Q: What is the starting design, and how does it sit on its target?

A: It is a nanobody against the gamma subunit of glutaconyl-CoA decarboxylase from Marinilabiliaceae, possibly just one domain of that protein.

Target sequence: MKLIHHTKNYTLSGDKKVNIQVRDNKLHKINNRRTTIDIEDIENDEFLIKINGKSHVGEVLDLKQNEVSVVINGNTYHFTVDTELASKRKEKLAKNSGKKIAKINAPLPGEIVAVLMSEGQEVHKGEPVLILEAMKMQNEIVSPVNGIIKSIQVKAEDTVMKDQMLFDVDPEK

Starting nanobody: QLQLVESGGGLVQAGGSMRLSCAASRNISELVVGWHRQAPGKQRELVAKIYKQVTYYADSVKGRFTISRDNTKNTVYLQMNSLKVEDTAVYYCAASRIGSPNPYWGQGTQVTVSS

Computed backbone of the complex, before any changes:
């Protein structure tokens, strides 16, 4: 019998960018390394962190949307918490300003009804590349730019999840 | 073997309207059918295409041109309104299987828009 684990990935952005993995509601990895750090909630927004046999008491000062402030040993720390997917989207927007390969992901889970174009084919901004059936509606998935279709990752009758990559377009031709 | 025959071209005054037809020799219900145009000294460009109920229009013709199809007649239409001198070109009908980069082409029909 295989155990099923509920794993969530987050990006913390403050003075440094740190990727964490939470598994079964416990901290599991920091930057892809297994961690021996234990964190326990206490009362009144206080928490206990145990690192290398040493315990530190912290307090959550502020939590608004995805912005967090904590105090530990008299030092205040500010950071944002994003899901891994939201962080990757922010990075792509920053890198793609004025250039690069456009990657088109599924906006909703559903089934690919048809793939209208092929790899290497010229595509225009707004031109439908494939049709996705989601919520019993057919959705046209279009290219956001003029360019050349670089790859298509799906075929008709495939089931896709939200944010799954469908195709990419090279805007340089 | 698929044959495409365009018709409906000719001379029209700027601001006028014209309807092009593309008659196919076989059933086109499962094909991607489109209109391309080539103005003198220019490369051929996609104008509009249709696959079942899915349509696409080049920005230069949006709101002025309408592509449609009648599968019972194996015919695709391009309704061109508010014509401009810049729309002067030979218009070609093209059809292909979905996902295929190699369409069948018609012989073309001349559209001339005079000022």
């Amino acid at each position: 019998m295989k155990l099923i684990h509920h794993t969530k990935n987050y990006t913390l952005s403050g003075d440094k960018k740190v990727n964490i993995q939470v598994r079964d509601n416990k901290l599991h990895k920091i930057n892809n390394r297994r961690t021996t750090i234990d964190i326990e909630d206490i009362e009144n927004d206080e928490f206990l962190i145990k690192i290398n046999g040493k315990s530190h008491v912290g307090e959550v000062l502020d939590l608004k949307q995805n912005e967090v402030s904590v105090v530990i040993n008299g030092n205040t720390y500010h950071f944002t918490v994003d899901t891994e997917l939201a962080s990757k989207r922010k990075e792509k927007l920053a890198k793609n300003s004025g250039k690069k390969i456009a990657k088109i992901n599924a906006p909703l889970p559903g089934e690919i009804v048809a793939v209208l174009m092929s790899e290497g084919q010229e595509v225009h901004k707004g031109e439908p590349v494939l049709i996705l059936e989601a919520m019993k509606m057919q959705n046209e998935i279009v290219s956001p730019v003029n360019g050349i279709i670089k790859s298509i990752q799906v075929k008709a009758e495939d089931t896709v999840m939200k944010d799954q990559m469908l195709f990419d377009v090279d805007p340089e031709k | 073997q698929l044959q495409l025959v365009e018709s409906g071209g000719g001379l029209v005054q700027a601001g006028g309207s014209m309807r092009l037809s593309c008659a196919a020799s076989r059933n086109i219900s499962e094909l991607v059918v489109g209109w391309h145009r080539q103005a003198p000294g220019k490369q051929r460009e996609l104008v509009a295409k249709i696959y079942k109920q899915v349509t696409y229009y080049a920005d230069s013709v949006k709101g002025r041109f309408t592509i449609s199809r009648d599968n019972t007649k194996n015919t695709v239409y391009l309704q061109m309104n508010s014509l401009k001198v810049e729309d002067t070109a030979v218009y070609y009908c093209a059809a292909s299987r979905i996902g295929s980069p190699n369409p069948y082409w018609g012989q073309g029909t001349q559209v001339t828009v005079s000022s």

All structures and binding outcomes here come from computation, not measurement. Numbering runs sequentially along each chain, with no antibody scheme.

In the binder's CDR2 loop, Tyr51, Val54 and Tyr56 cover a patch that includes the target's Leu116, Pro128 and Ile131, while Lys49 forms a salt bridge with target Glu127. From CDR3, Ile98 and Gly99 meet the target loop around Leu116. Framework residue Leu46 rests against target His124.

Q: What happens in the first step, Thr55Val with Tyr56Arg?

A: Binder Thr55 only grazes target Pro128 and Glu140, while Tyr56 lies along the target loop of Gly126, Glu127 and Pro128. The pair is strongly disfavored by the calculation, and no reliable binding pose emerges. Losing the ring may be responsible, but the two substitutions are not separated here.

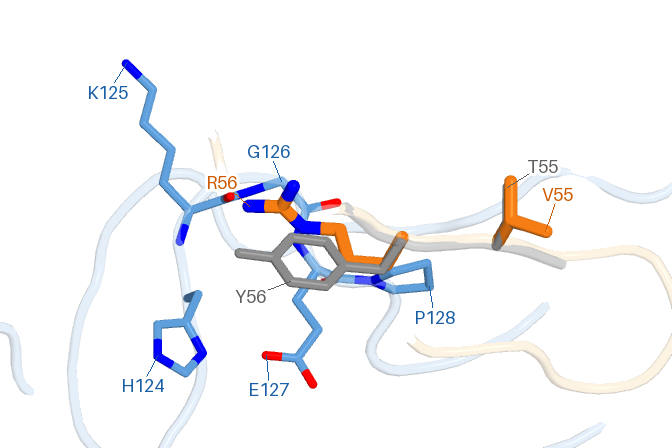
Tyr56Arg and Thr55Val laid onto the earlier pose near target His124 to Pro128, with old side chains gray, new ones orange and target residues blue. Only one of the repeated predictions is pictured each time, with dashes for its possible hydrogen bonds; some don't hold up in repeat predictions, and the text doesn't count them.

Q: And Tyr56Asn alone?

A: This removes the same ring from target Gly126, Glu127 and Pro128. Predicted affinity decreases sharply, and the model cannot place the binder with confidence. A small polar amide probably cannot replace a broad, flat surface against this loop.

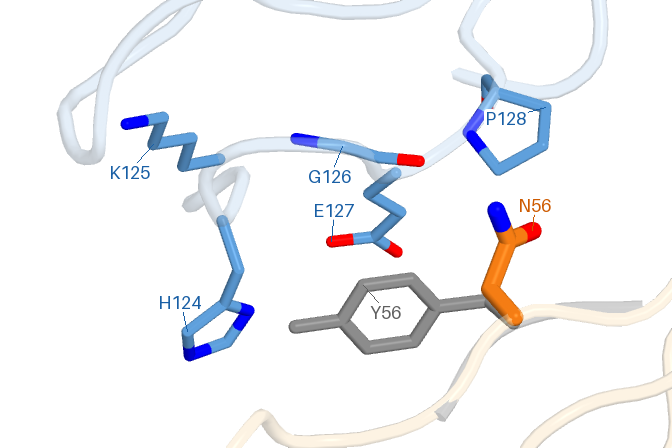
Tyr56Asn laid onto the earlier pose, beside target His124 to Pro128.

Q: What about Tyr51Trp together with Pro101Asp?

A: Binder Tyr51 touches target Leu116 and Ile131, and Pro101, in CDR3, just brushes target Ser118. This variant comes out ahead in the prediction and becomes the current lead, carrying both substitutions forward. Trp51 meets target Ala114 and Leu116, and Asp101 rests against target Gln121. The larger ring may cover more nonpolar surface, and aspartate may suit its polar neighbor, but neither can be credited alone.

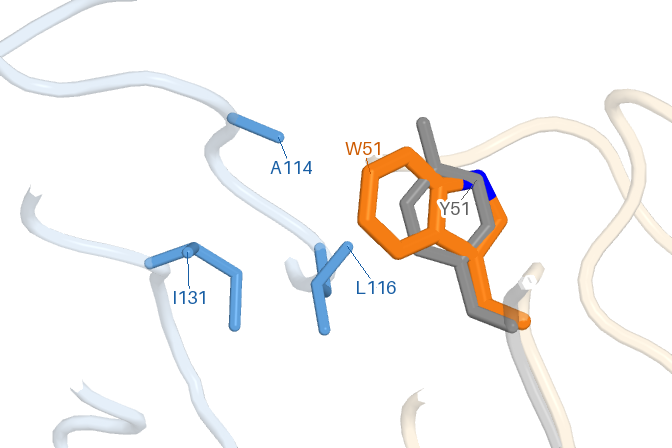
Tyr51Trp with target Ala114, Leu116 and Ile131.

Q: How does Gly99Glu fare in CDR3?

A: The backbone of Gly99 makes hydrogen bonds to the target's Leu116 backbone and to its Ser118. With glutamate, the design is far less likely to bind, by the model, and has no dependable pose. Such a close backbone approach may leave no room for a side chain.

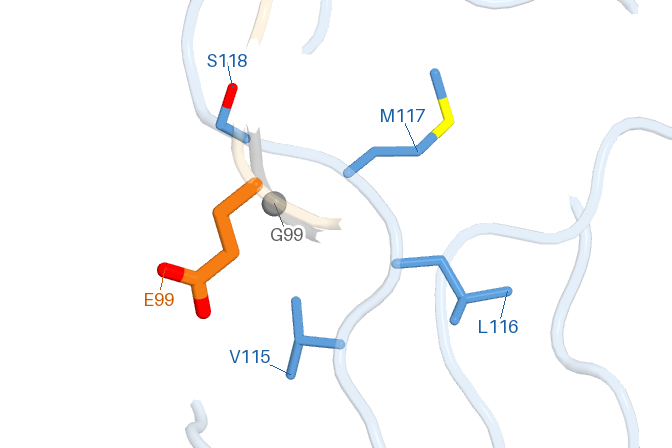
Gly99Glu laid onto the earlier pose, near target Val115 to Ser118.

Q: And an uncharged ring there, Gly99Tyr?

A: It replaces the same glycine bonded to target Leu116 and Ser118, and is predicted to be very harmful. Again no convincing complex forms. That suggests a problem beyond charge: either bulk, or a backbone shape that glycine adopts most easily.

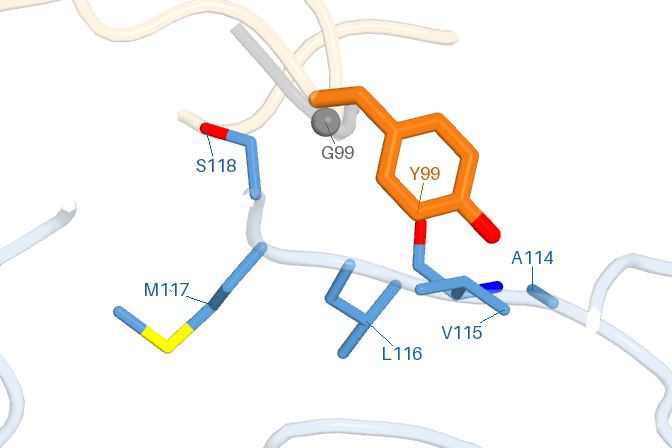
Gly99Tyr laid onto the earlier pose, near target Ala114 to Ser118.

Q: What does Tyr56Phe do?

A: It takes the hydroxyl off the ring lying on target Gly126, Glu127 and Pro128. Predicted affinity increases, and Phe56 joins the current lead. The pose shifts, with the ring keeping those contacts and also reaching target His124. Plausibly the ring does the useful work, and settles better without a hydroxyl that needs water or a hydrogen-bond partner.

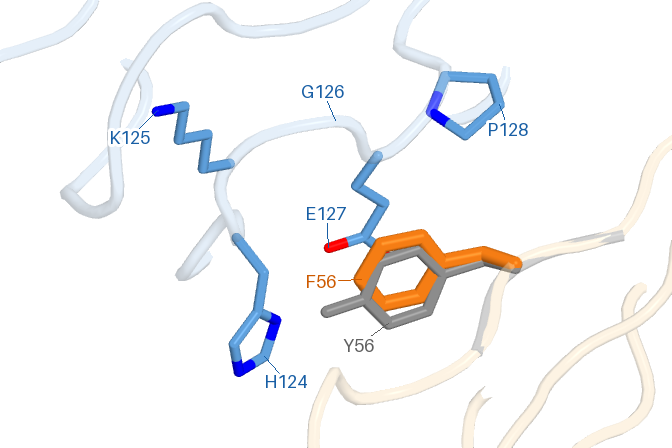
Tyr56Phe with the old binder laid onto the new pose, beside target His124 to Pro128.

Q: How about Asp101Ile with Tyr104Phe, both in CDR3?

A: Asp101 touches target Gln121, whereas Tyr104 has no lasting contact with the target. The pair comes out behind in the prediction and is dropped. The binder shifts, though Ile101 still meets Gln121 and Phe104 makes no steady contact. A polar residue may be preferable beside glutamine, but the contacts do not explain the loss or show which substitution causes it.

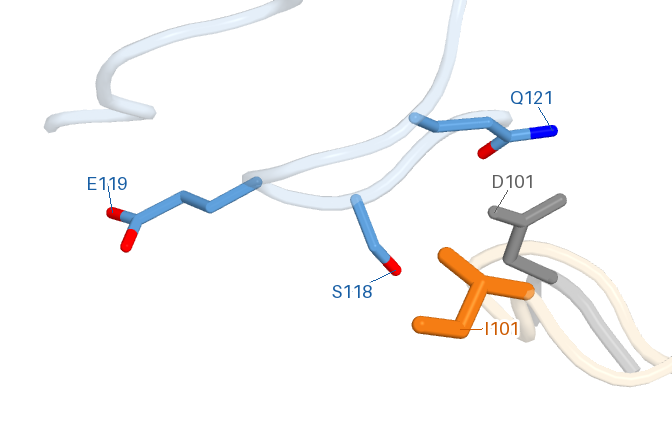
Asp101Ile with target Ser118, Glu119 and Gln121.

Q: What follows from Trp51Leu?

A: Binder Trp51 lies against target Ala114 and Leu116. Leucine is heavily disfavored by the calculation, leaving the binder's placement uncertain. Being hydrophobic seems insufficient here, as leucine lacks the reach and flat face of an aromatic ring.

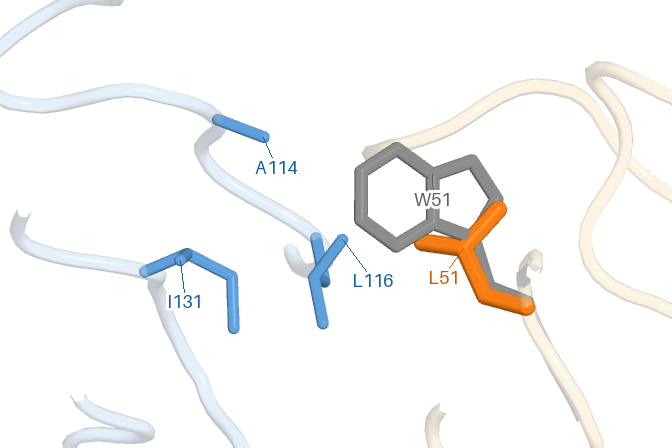
Trp51Leu laid onto the earlier pose, with target Ala114, Leu116 and Ile131.

Q: And Trp51Ile combined with Phe56Trp?

A: This changes both the ring on target Ala114 and Leu116 and the ring on target His124, Gly126, Glu127 and Pro128. The variant falls far behind the current lead in the prediction, with no trustworthy pose. Isoleucine may cover too little, or tryptophan may crowd the loop; this step cannot distinguish them.

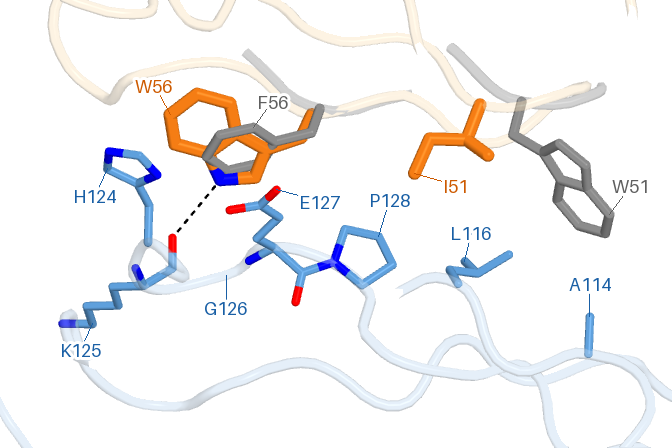
Phe56Trp and Trp51Ile with target Ala114, Leu116 and His124 to Pro128.

Q: What is the effect of Ile98Pro?

A: Ile98, next to the CDR3 glycine, leans on target Leu116. Proline is predicted to be helpful and enters the current lead. It keeps the Leu116 contact while the pose shifts, so that binder Trp51 now reaches target Ile131 and Gly99 gains a backbone-to-backbone hydrogen bond with target Val115. Proline restricts its own backbone, and may hold CDR3 in a shape that fits this strand. The new contacts appear at residues that are themselves unchanged.

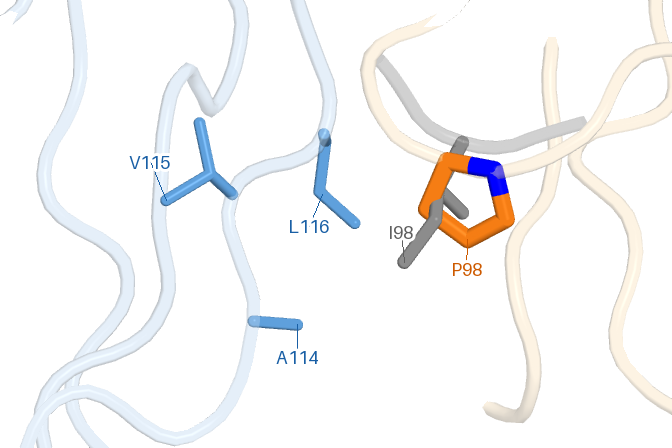
Ile98Pro with target Ala114, Val115 and Leu116.

Q: Back in CDR2, what about Val54Trp?

A: Val54 sits among target Pro128, Ile131 and Glu140. Predicted affinity decreases with tryptophan, so valine stays. The large ring touches target Ile131, Gln138, Asn139 and Glu140 but loses Pro128. It appears to trade a compact nonpolar fit for a more polar surface that suits it less.

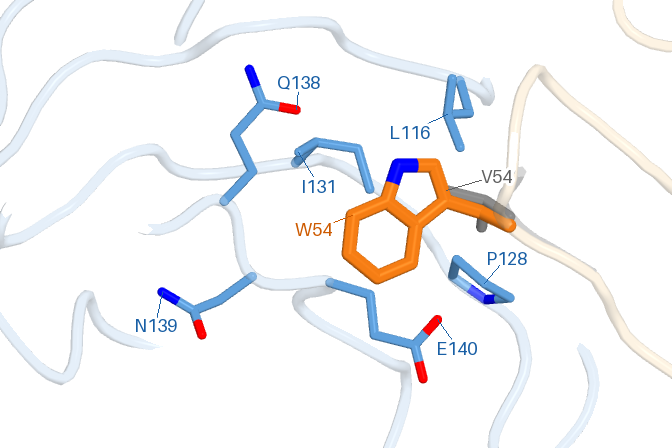
Val54Trp with target Leu116, Pro128, Ile131 and Gln138 to Glu140.

Q: And its neighbor, Thr55Leu?

A: In the current lead, Thr55 makes only glancing contact with target Pro128. The substitution is predicted to be harmless, with essentially no change, and is not carried forward. Leucine also just skims Pro128, so this side chain probably contributes little to the interface.

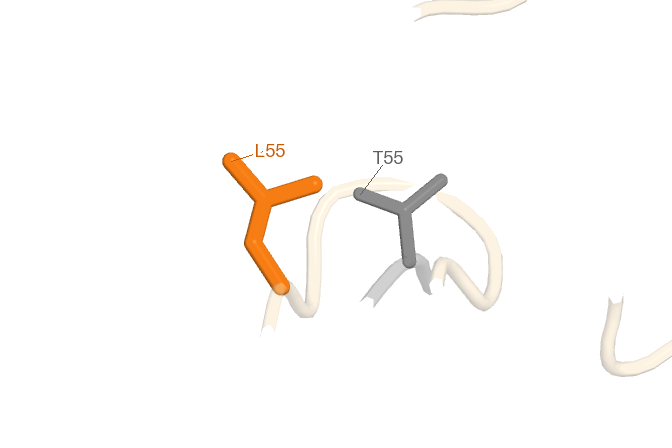
Thr55Leu, with no target residue close enough to be drawn.

Q: What does Phe56Tyr do now that Pro98 is present?

A: It returns the hydroxyl to the ring touching target His124, Gly126, Glu127 and Pro128. By the model, the design is less likely to bind, and Phe56 is retained. The pose moves and the ring loses His124 while keeping the rest. This mirrors the earlier step, supporting the idea that the bare ring fits this loop better.

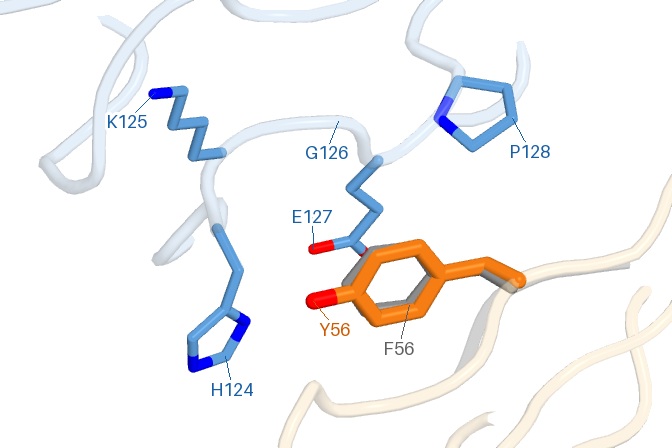
Phe56Tyr beside target His124 to Pro128.

Q: How do Val54Tyr and Gly99Phe fare together?

A: Val54 contacts target Pro128, Ile131 and Glu140, and Gly99 now bonds to the backbone of target Val115 and Leu116. Predicted affinity decreases steeply, and no pose is well supported. The result fits the other replacements of Gly99, although a ring at position 54 may add to the cost.

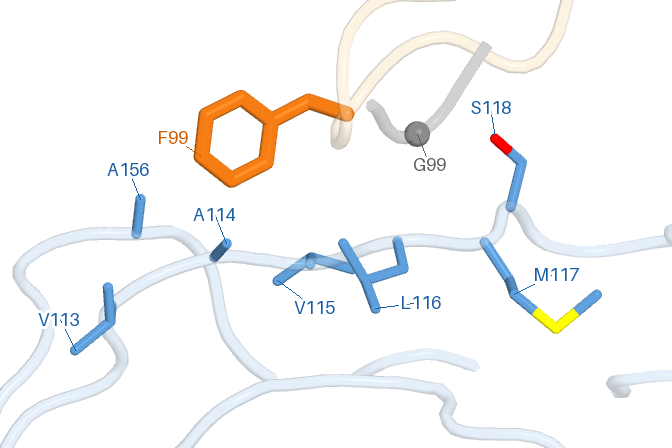
Gly99Phe with target Val113 to Ser118 and Ala156.

Q: What about Trp51Ile by itself?

A: Trp51 now spans target Ala114, Leu116 and Ile131. Isoleucine is predicted to be very harmful, and the binder finds no settled position. As with leucine, a smaller branched side chain probably cannot bridge this patch. This substitution could thus account for the earlier result with Phe56Trp, leaving tryptophan at 56 unresolved.

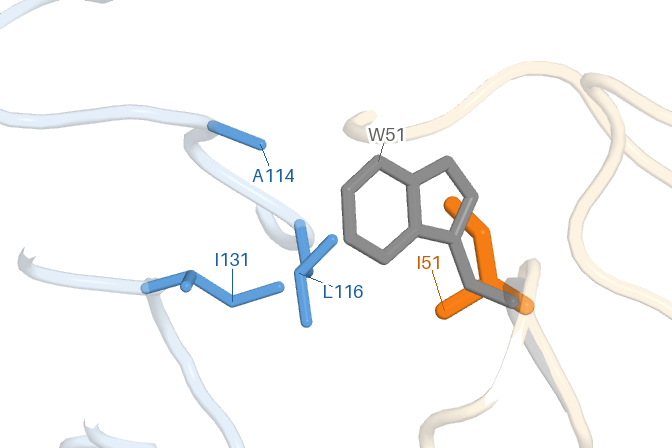
Trp51Ile with target Ala114, Leu116 and Ile131.

Q: And Phe56Glu?

A: Phe56 covers target His124, Gly126, Glu127 and Pro128. The calculation strongly disfavors glutamate and yields no credible arrangement of the complex. Losing the ring is the likely cause, as with asparagine, and repulsion from target Glu127 may contribute.

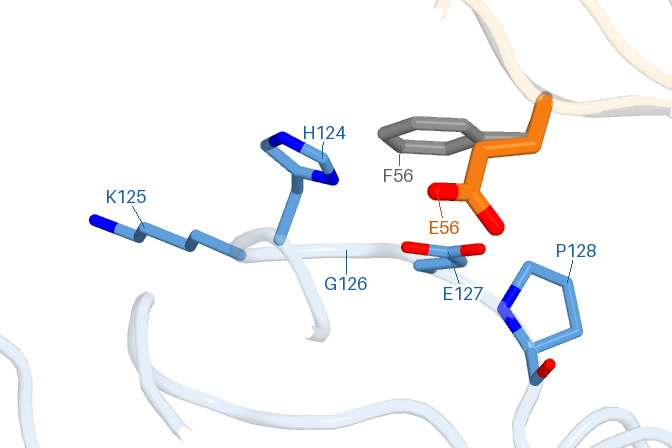
Phe56Glu laid onto the earlier pose, beside target His124 to Pro128.

Q: Which design is best overall?

A: The one carrying Tyr51Trp, Tyr56Phe, Ile98Pro and Pro101Asp. It comes out far ahead of the start in the prediction, and its interface is modelled with confidence.

Final nanobody: QLQLVESGGGLVQAGGSMRLSCAASRNISELVVGWHRQAPGKQRELVAKIWKQVTFYADSVKGRFTISRDNTKNTVYLQMNSLKVEDTAVYYCAASRPGSDNPYWGQGTQVTVSS

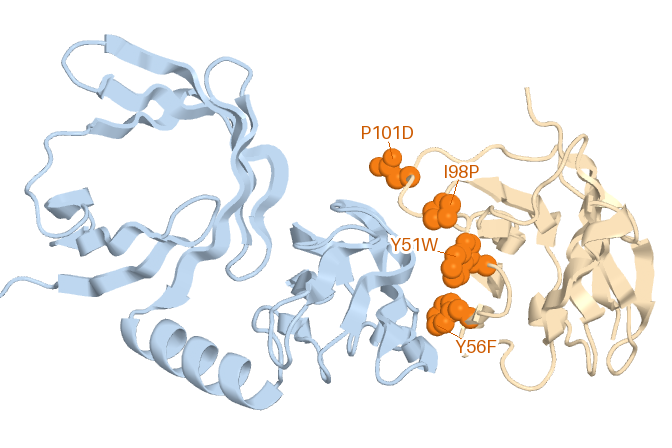
The whole final complex, with the target pale blue, the binder pale orange and side chains that differ from the start as orange spheres.

Q: So what does this target want from a binder?

A: The predictions favor aromatic rings in CDR2 and close backbone pairing in CDR3. Binder position 51 suits a broad ring, here tryptophan, over target Ala114, Leu116 and Ile131. Position 56 suits phenylalanine, ahead of tyrosine, on the target loop from His124 to Pro128. Between them, compact valine is preferred to tryptophan at 54. In CDR3, glycine at 99 pairs with the backbone of target Val115 and Leu116, apparently helped by proline at 98.

Binder Asp101 beside target Gln121 belongs to the favored design, though its own contribution is never isolated. Binder Leu46 and Lys49 keep their contacts with target His124 and Glu127 but are never varied, and position 55 tolerates leucine without gain.

The predictions argue most strongly against branched aliphatic residues at 51, polar or acidic replacements for the ring at 56, and giving up the glycine at 99.